The starting design is an antibody Fv set against a helix-turn-helix transcriptional regulator from Mycobacteriales. Its structure, its variants and every change in binding below are computational predictions, with nothing measured.

Target: MSPADEPKHALNATLATFGARLRARRIELGLSQEAAAVRCGVHSSYFARAERGQRSSRIETVMRLADGLDTTPGDLLNGLPFDT

Starting design: VH: EVQLVESGGGLVKPGGSLKLSCAASGFTVSKYHMSWVRQTPEKRLELVAHIVKNNGKTYYPDTVKGRFTISRDNAKNTLYLQMSSLKSEDTAMYYCTRESNVTPIMEYWGQGTTLTVSS VL: DIVMTQSHKFMSTSVGDRVSITCKASQDIDIYLAWYQQRPGQSPKLLIYSASIRHTGVPDRFTGSGSGTDFTFTISSVQAEDLAVYYCQQYHSVLWTFGGGTKLEIK

Modelled complex:
């Protein structure tokens, strides 16, 4: 991945990768961001920012995102980069 | 094996109240996204209430907001629609629906129960 | 609210004909569109989701296409049992909305 391919507005590589996983899973399920936010029980603006790596989600929010996207917290969190 | 059976419809005067029930079998109501959809005499379909699986967040169109309440009873495995301040425009067949957990599509529909609001 | 418009309320056809039913969204809904069939005296049944993906058990003669605002549902060779009302439904934005329905009449 080149620097041009990374979101310019992500807070860090951890959140950028987490957001990319949210987006990949949402697309796999055939959901719009708004439909995914409804399923997760979060605001659509929160979901969109999380996908862009602009939100550091609390543990309970990670659980909501995993449940709404019919996946596990482990699938969202395993192997995330951490070098902040 | 999934079954949805609506009941509680009937004739109500304008301004009245009625509670619809949807008995579910083959799945646990709290584990799926569920809705009430009505079909008017003109055959239009309208979502009137939606409840999110697990956390139970609810959504309503402006036409019924403040008058209709969706709820569920996990012990009875039943979805409800409490309706108040009923209007003639609320006359319809009311369907209980369940979404797939994969996509927000209404995969299962009950047979419906009829509400008539008339003087 | 996203308004879904099916411009034809009624369409007449004959067994074996190809028929297409259109649905237009008031704003871009990408591919987040479903088609339902409602036979006389029955509740609606899901036929197609994601604009073009057939639900399990749906015959190959039923197809869907389109994206954005313009969508088409096609029956390639109409059968007598296809007498029904067909509805489109968007699930792009909260408070899913339906088209007004198109009744297919078989001559």

Heavy-chain residues carry the prefix H:, light-chain residues L:, and target residues none. Numbering runs sequentially along each chain.

The heavy chain gathers around the helical residues Val38 and Arg39. H:Glu99 forms a salt bridge with Arg39, H:His33 and H:Val52 rest against it, and H:Lys53 and H:Asn54 reach Asp67. The light chain covers the loop from Gly30 to Ser32, mainly through L:Tyr32, and extends to Glu34, Ala35 and Val38. This design is the first reference, and each step mutates whichever design is best so far.

Step 1 is H:Y59G, in CDR-H2, where the tyrosine lies against Val38. Computed against the reference, the mutation is strongly negative for binding. No reliable pose emerges. Glycine has no side chain, so the likely cost is lost nonpolar cover over the valine, perhaps along with a looser backbone.

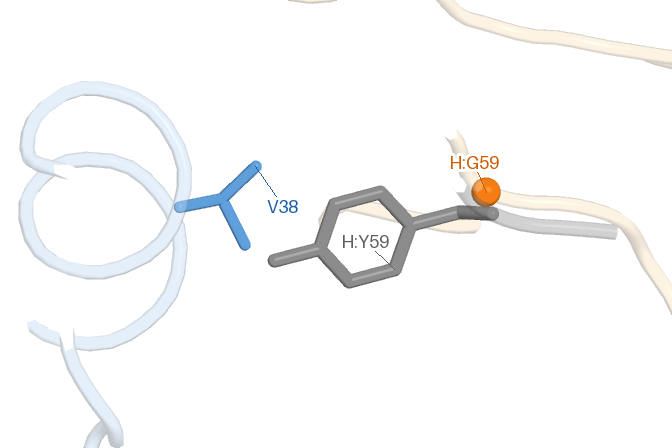
H:Y59G beside Val38, with the old side chain in gray, the new one in orange and the target in blue. The close-ups each come from a single predicted structure, whose polar contacts are dashed; some don't hold up in repeat predictions, and the text doesn't count them.

Step 2, H:Y59N, replaces the same tyrosine over Val38. The variant underperforms the reference in predicted binding. Its placement is again uncertain. A short, polar amide is probably a poor partner for the methyl groups of valine.

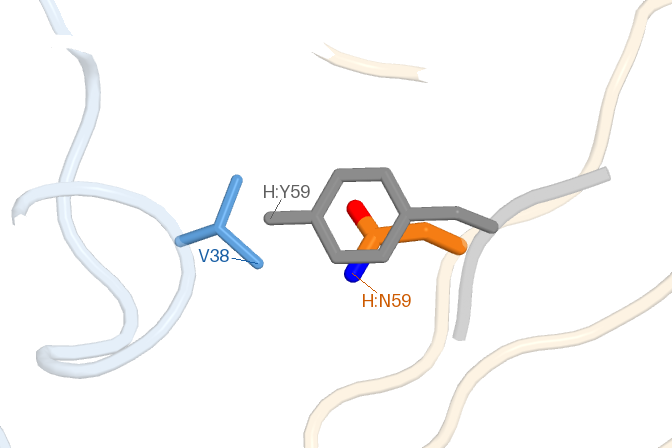
H:Y59N with the target's Val38.

Step 3 is H:P104S, in CDR-H3, where the proline sits against Leu31. Following this mutation, the target is expected to be bound far more weakly than by the reference. The model settles on no dependable arrangement. Proline offers a nonpolar ring and restrains the loop, and serine plausibly gives up both benefits.

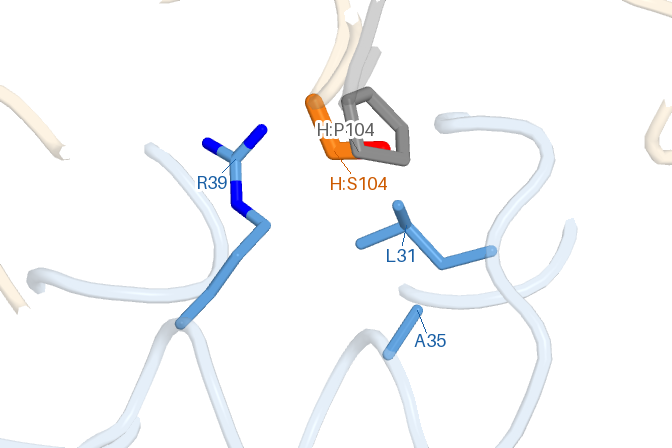
H:P104S with Leu31, Ala35 and Arg39.

Step 4 pairs H:V102D with L:Y91H. The CDR-H3 valine grazes Leu29, and the CDR-L3 tyrosine skims Gly30, Ser32 and Ala35. Predicted affinity is roughly maintained. The new residues keep the same faint contacts, which may explain the tolerance. Elsewhere, H:Thr103 loses its backbone hydrogen bond to Arg39, L:Val94 leaves Glu34, and H:Lys53 comes near the similarly charged Arg39. The starting design remains the reference.

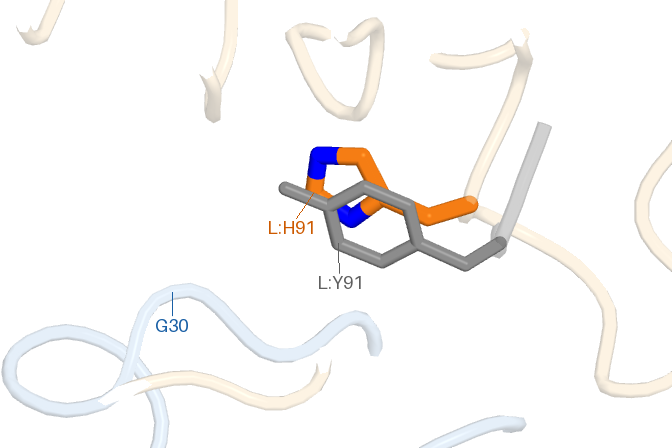
L:Y91H near Gly30.

Step 5 combines H:H33E and H:N55H. The CDR-H1 histidine leans on Arg39, while the CDR-H2 asparagine only brushes Cys40 and Gly41. Computed against the reference, the pair is positive for binding, and both mutations are carried forward. H:Glu33 still lies against Arg39, and H:His55 hydrogen-bonds to the backbone of Val38 and Arg39 while resting on Gly41. H:Lys53 approaches Arg39, H:Val52 leaves Val38, and the backbone hydrogen bonds of H:Thr103 and L:Val94 disappear. An acid beside the arginine and the new bonds are both plausible gains, which this step cannot separate.

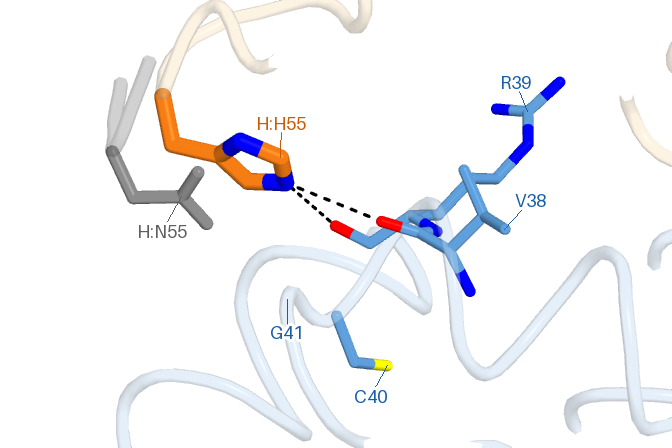
H:N55H with Val38, Arg39, Cys40 and Gly41.

Step 6 makes H:E99M and L:Y32K. The CDR-H3 glutamate holds the salt bridge to Arg39, and the CDR-L1 tyrosine spans Gly30 to Ser32, hydrogen-bonding to the Leu31 backbone. This set falls far below the reference in predicted binding. No trustworthy pose is found. Methionine cannot pair with a positive charge, and lysine lacks the flat ring that covers the loop, so either change could be responsible.

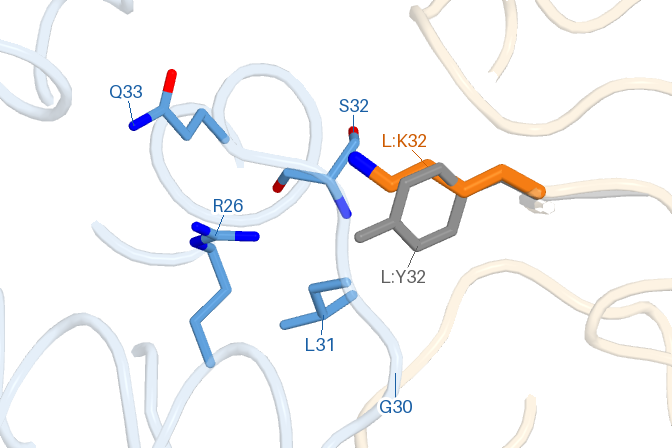
L:Y32K laid onto the earlier design's pose, with Arg26 and Gly30 through Gln33.

Step 7 is H:N101D, at a CDR-H3 asparagine with no persistent target contact. With this mutation, the target is expected to be bound better than by the reference, so the aspartate is kept. It makes no lasting contact either, leaving the gain unexplained by the interface. Longer-range attraction to Arg39 or a change in loop shape is possible.

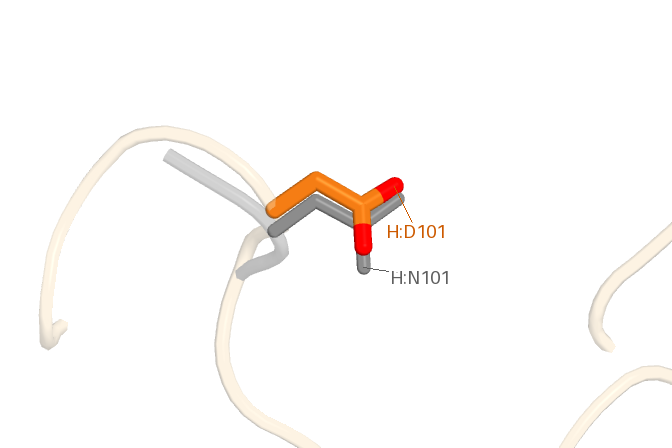
H:N101D, with no target residue close enough to draw.

Step 8 is H:H55R, replacing the histidine that hydrogen-bonds to the backbone of Val38 and Arg39. Predicted affinity worsens sharply. The arginine loses those bonds and only skims Cys40 and Gly41. It is probably too long to present a donor in the same place, and it adds positive charge near Arg39.

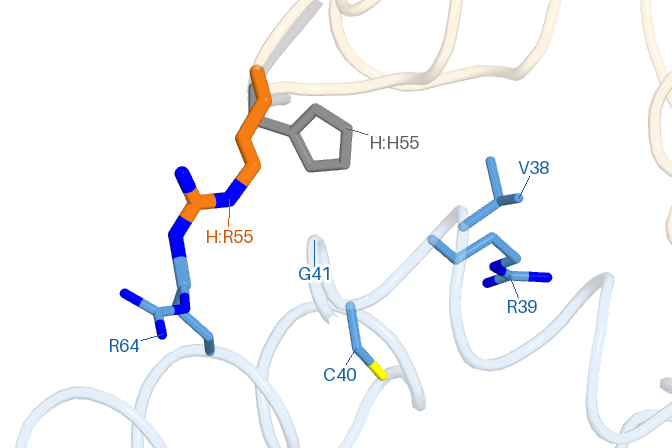
H:H55R with Val38 through Gly41 and Arg64.

Step 9 brings together H:K53N, H:P104S and L:Y91Q. In the reference, the lysine forms a salt bridge with Asp70 while lying near Arg39, the proline covers Gly30 and Leu31, and the tyrosine lightly touches Gly30, Ser32 and Ala35. The computed effect is strongly negative for binding. The complex has no well-defined pose. H:P104S was damaging alone in step 3 and may be enough here, so little can be concluded about the other mutations.

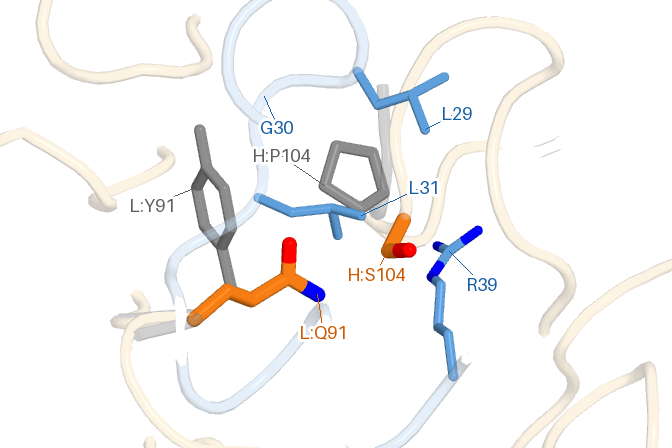
H:P104S and L:Y91Q laid onto the earlier design's pose, with Leu29, Gly30, Leu31 and Arg39.

Step 10 is H:E33R, at the glutamate resting on Arg39. The variant is predicted to underperform the reference by a wide margin. The Fv adopts a different pose, in which the new arginine forms a salt bridge with Glu28. Repulsion from Arg39, together with the added bulk, probably disfavors the original arrangement, and the new ion pair does not appear to compensate.

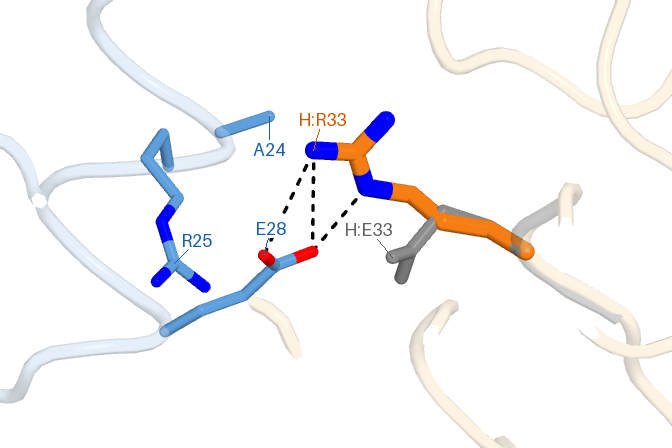
H:E33R with Ala24, Arg25 and Glu28, the old binder laid onto the new pose.

Step 11 makes H:E33H and H:D101G. The glutamate lies against Arg39, and the aspartate has no regular partner on the target. Following these mutations, binding is expected to be weaker than with the reference. The restored histidine touches and hydrogen-bonds to Arg39, and the glycine grazes Asp70. H:Val52 gains contact with Arg39, H:Lys53 moves away from it, and H:His55 loses its bond to Val38. Removing both acids may outweigh the added contacts, though glycine could also loosen the loop.

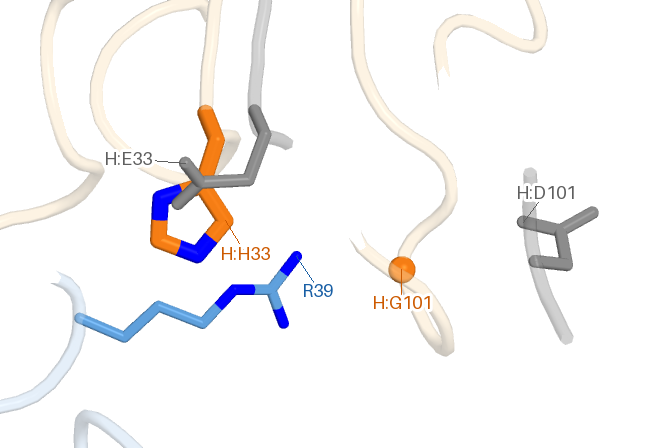
H:E33H and H:D101G with Arg39.

Step 12 pairs H:H55V with L:S93Y. The histidine bonds to the backbone of Val38 and Arg39, and the CDR-L3 serine hydrogen-bonds to Glu34. Predicted affinity drops steeply. The Fv cannot be placed with any certainty. Valine's side chain cannot form hydrogen bonds, and tyrosine may be too large for the serine's site, but their shares of the loss are unknown.

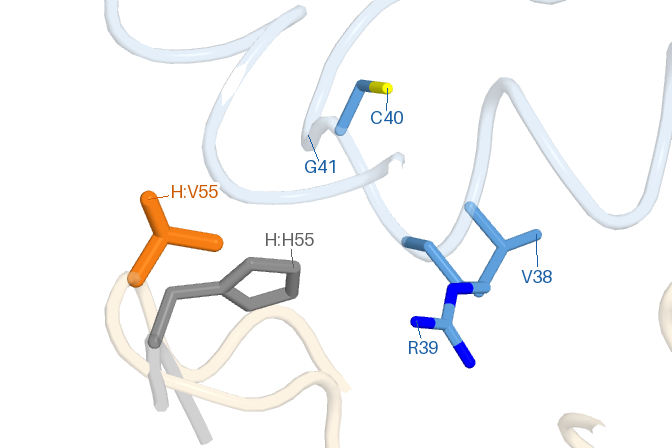
H:H55V with Val38, Arg39, Cys40 and Gly41.

Step 13 is H:H55N, returning the backbone-bonded histidine to its starting identity. Computed against the reference, the mutation is about flat for binding, and the histidine stays. Asparagine now hydrogen-bonds to the Arg39 backbone, though not to Val38. A compact polar side chain seems sufficient here. This also suggests that H:Glu33 supplied much of the gain in step 5, although the background has since changed.

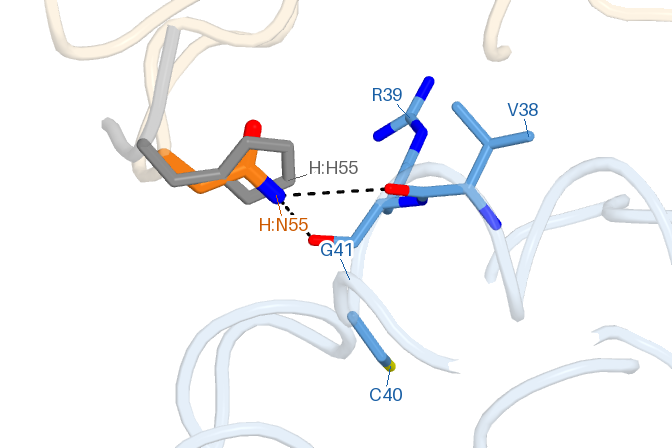
H:H55N beside Val38 through Gly41.

Step 14 is H:T103S, at a CDR-H3 threonine that no longer holds any stable contact with the target. The variant outperforms the reference in predicted binding and replaces it. Serine also stays clear of the target, so contacts offer no explanation. Dropping the methyl group may let the loop settle more easily next to H:Pro104.

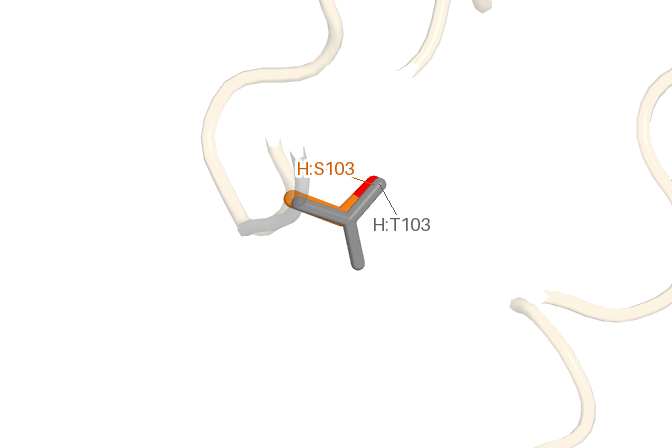
H:T103S, with no target residue near enough to show.

Step 15 combines H:Y59L, H:I105L and L:W96Y. The tyrosine lies on Val38, while the CDR-H3 isoleucine and CDR-L3 tryptophan have no consistent target contact in the reference. With these mutations, the target is expected to be bound better, and all three are kept. H:Leu59 maintains the contact with Val38, and the other new residues remain off the target. L:Val94 gains contact with Ala35, while H:His55 leaves Gly41. Leucine preserves the nonpolar cover that glycine and asparagine lack, which suggests a ring is not required, but the gain cannot be assigned to any one mutation.

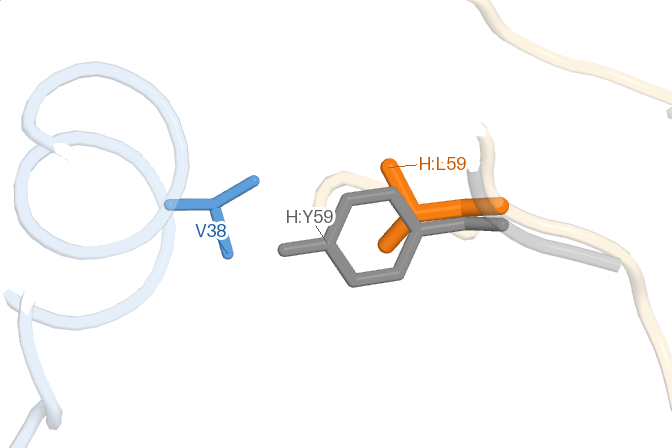
H:Y59L with the target's Val38.

The step 15 design is the best overall, with a confidently modelled interface and predicted binding far better than at the start. It carries H:H33E, H:N55H, H:Y59L, H:N101D, H:T103S, H:I105L and L:W96Y.

Final design: VH: EVQLVESGGGLVKPGGSLKLSCAASGFTVSKYEMSWVRQTPEKRLELVAHIVKNHGKTLYPDTVKGRFTISRDNAKNTLYLQMSSLKSEDTAMYYCTRESDVSPLMEYWGQGTTLTVSS VL: DIVMTQSHKFMSTSVGDRVSITCKASQDIDIYLAWYQQRPGQSPKLLIYSASIRHTGVPDRFTGSGSGTDFTFTISSVQAEDLAVYYCQQYHSVLYTFGGGTKLEIK

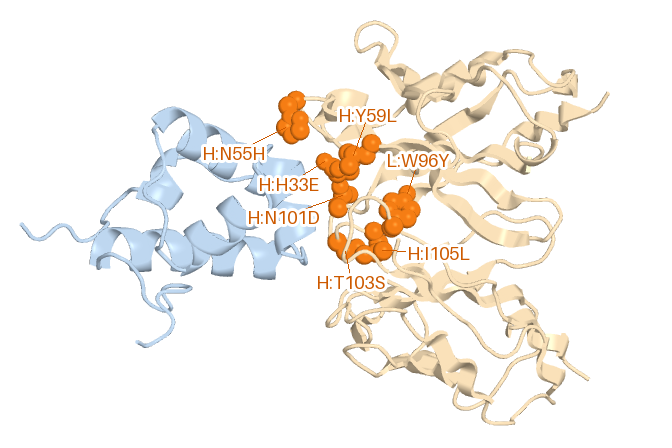
The whole final complex, with the target in pale blue, the binder in pale orange and the side chains that differ from the start as orange spheres.

For this target, the predictions favor acidic residues around Arg39, with H:Glu99 forming the salt bridge and H:Glu33 alongside. They favor a compact hydrogen-bonding residue at H:55, either histidine or asparagine, to meet the Arg39 backbone. Val38 is best served by a sizeable nonpolar side chain at H:59, such as leucine or tyrosine, and Gly30 and Leu31 by the ring of H:Pro104. Just outside the contact surface, aspartate at H:101 and serine at H:103 are preferred, for reasons that remain uncertain.

The modelled interface also relies on L:Tyr32 across Gly30 to Ser32 and reaching Arg26, L:His92 at Ser32 and Glu34, L:Val94 on Ala35 and Val38, H:Asn54 at Asp67, and H:Lys53 at Asp70. None of these was changed alone, so their individual importance is unsettled. The predictions argue against arginine at H:33 or H:55, glycine or asparagine at H:59, serine at H:104, and giving up H:Glu99 and L:Tyr32 together.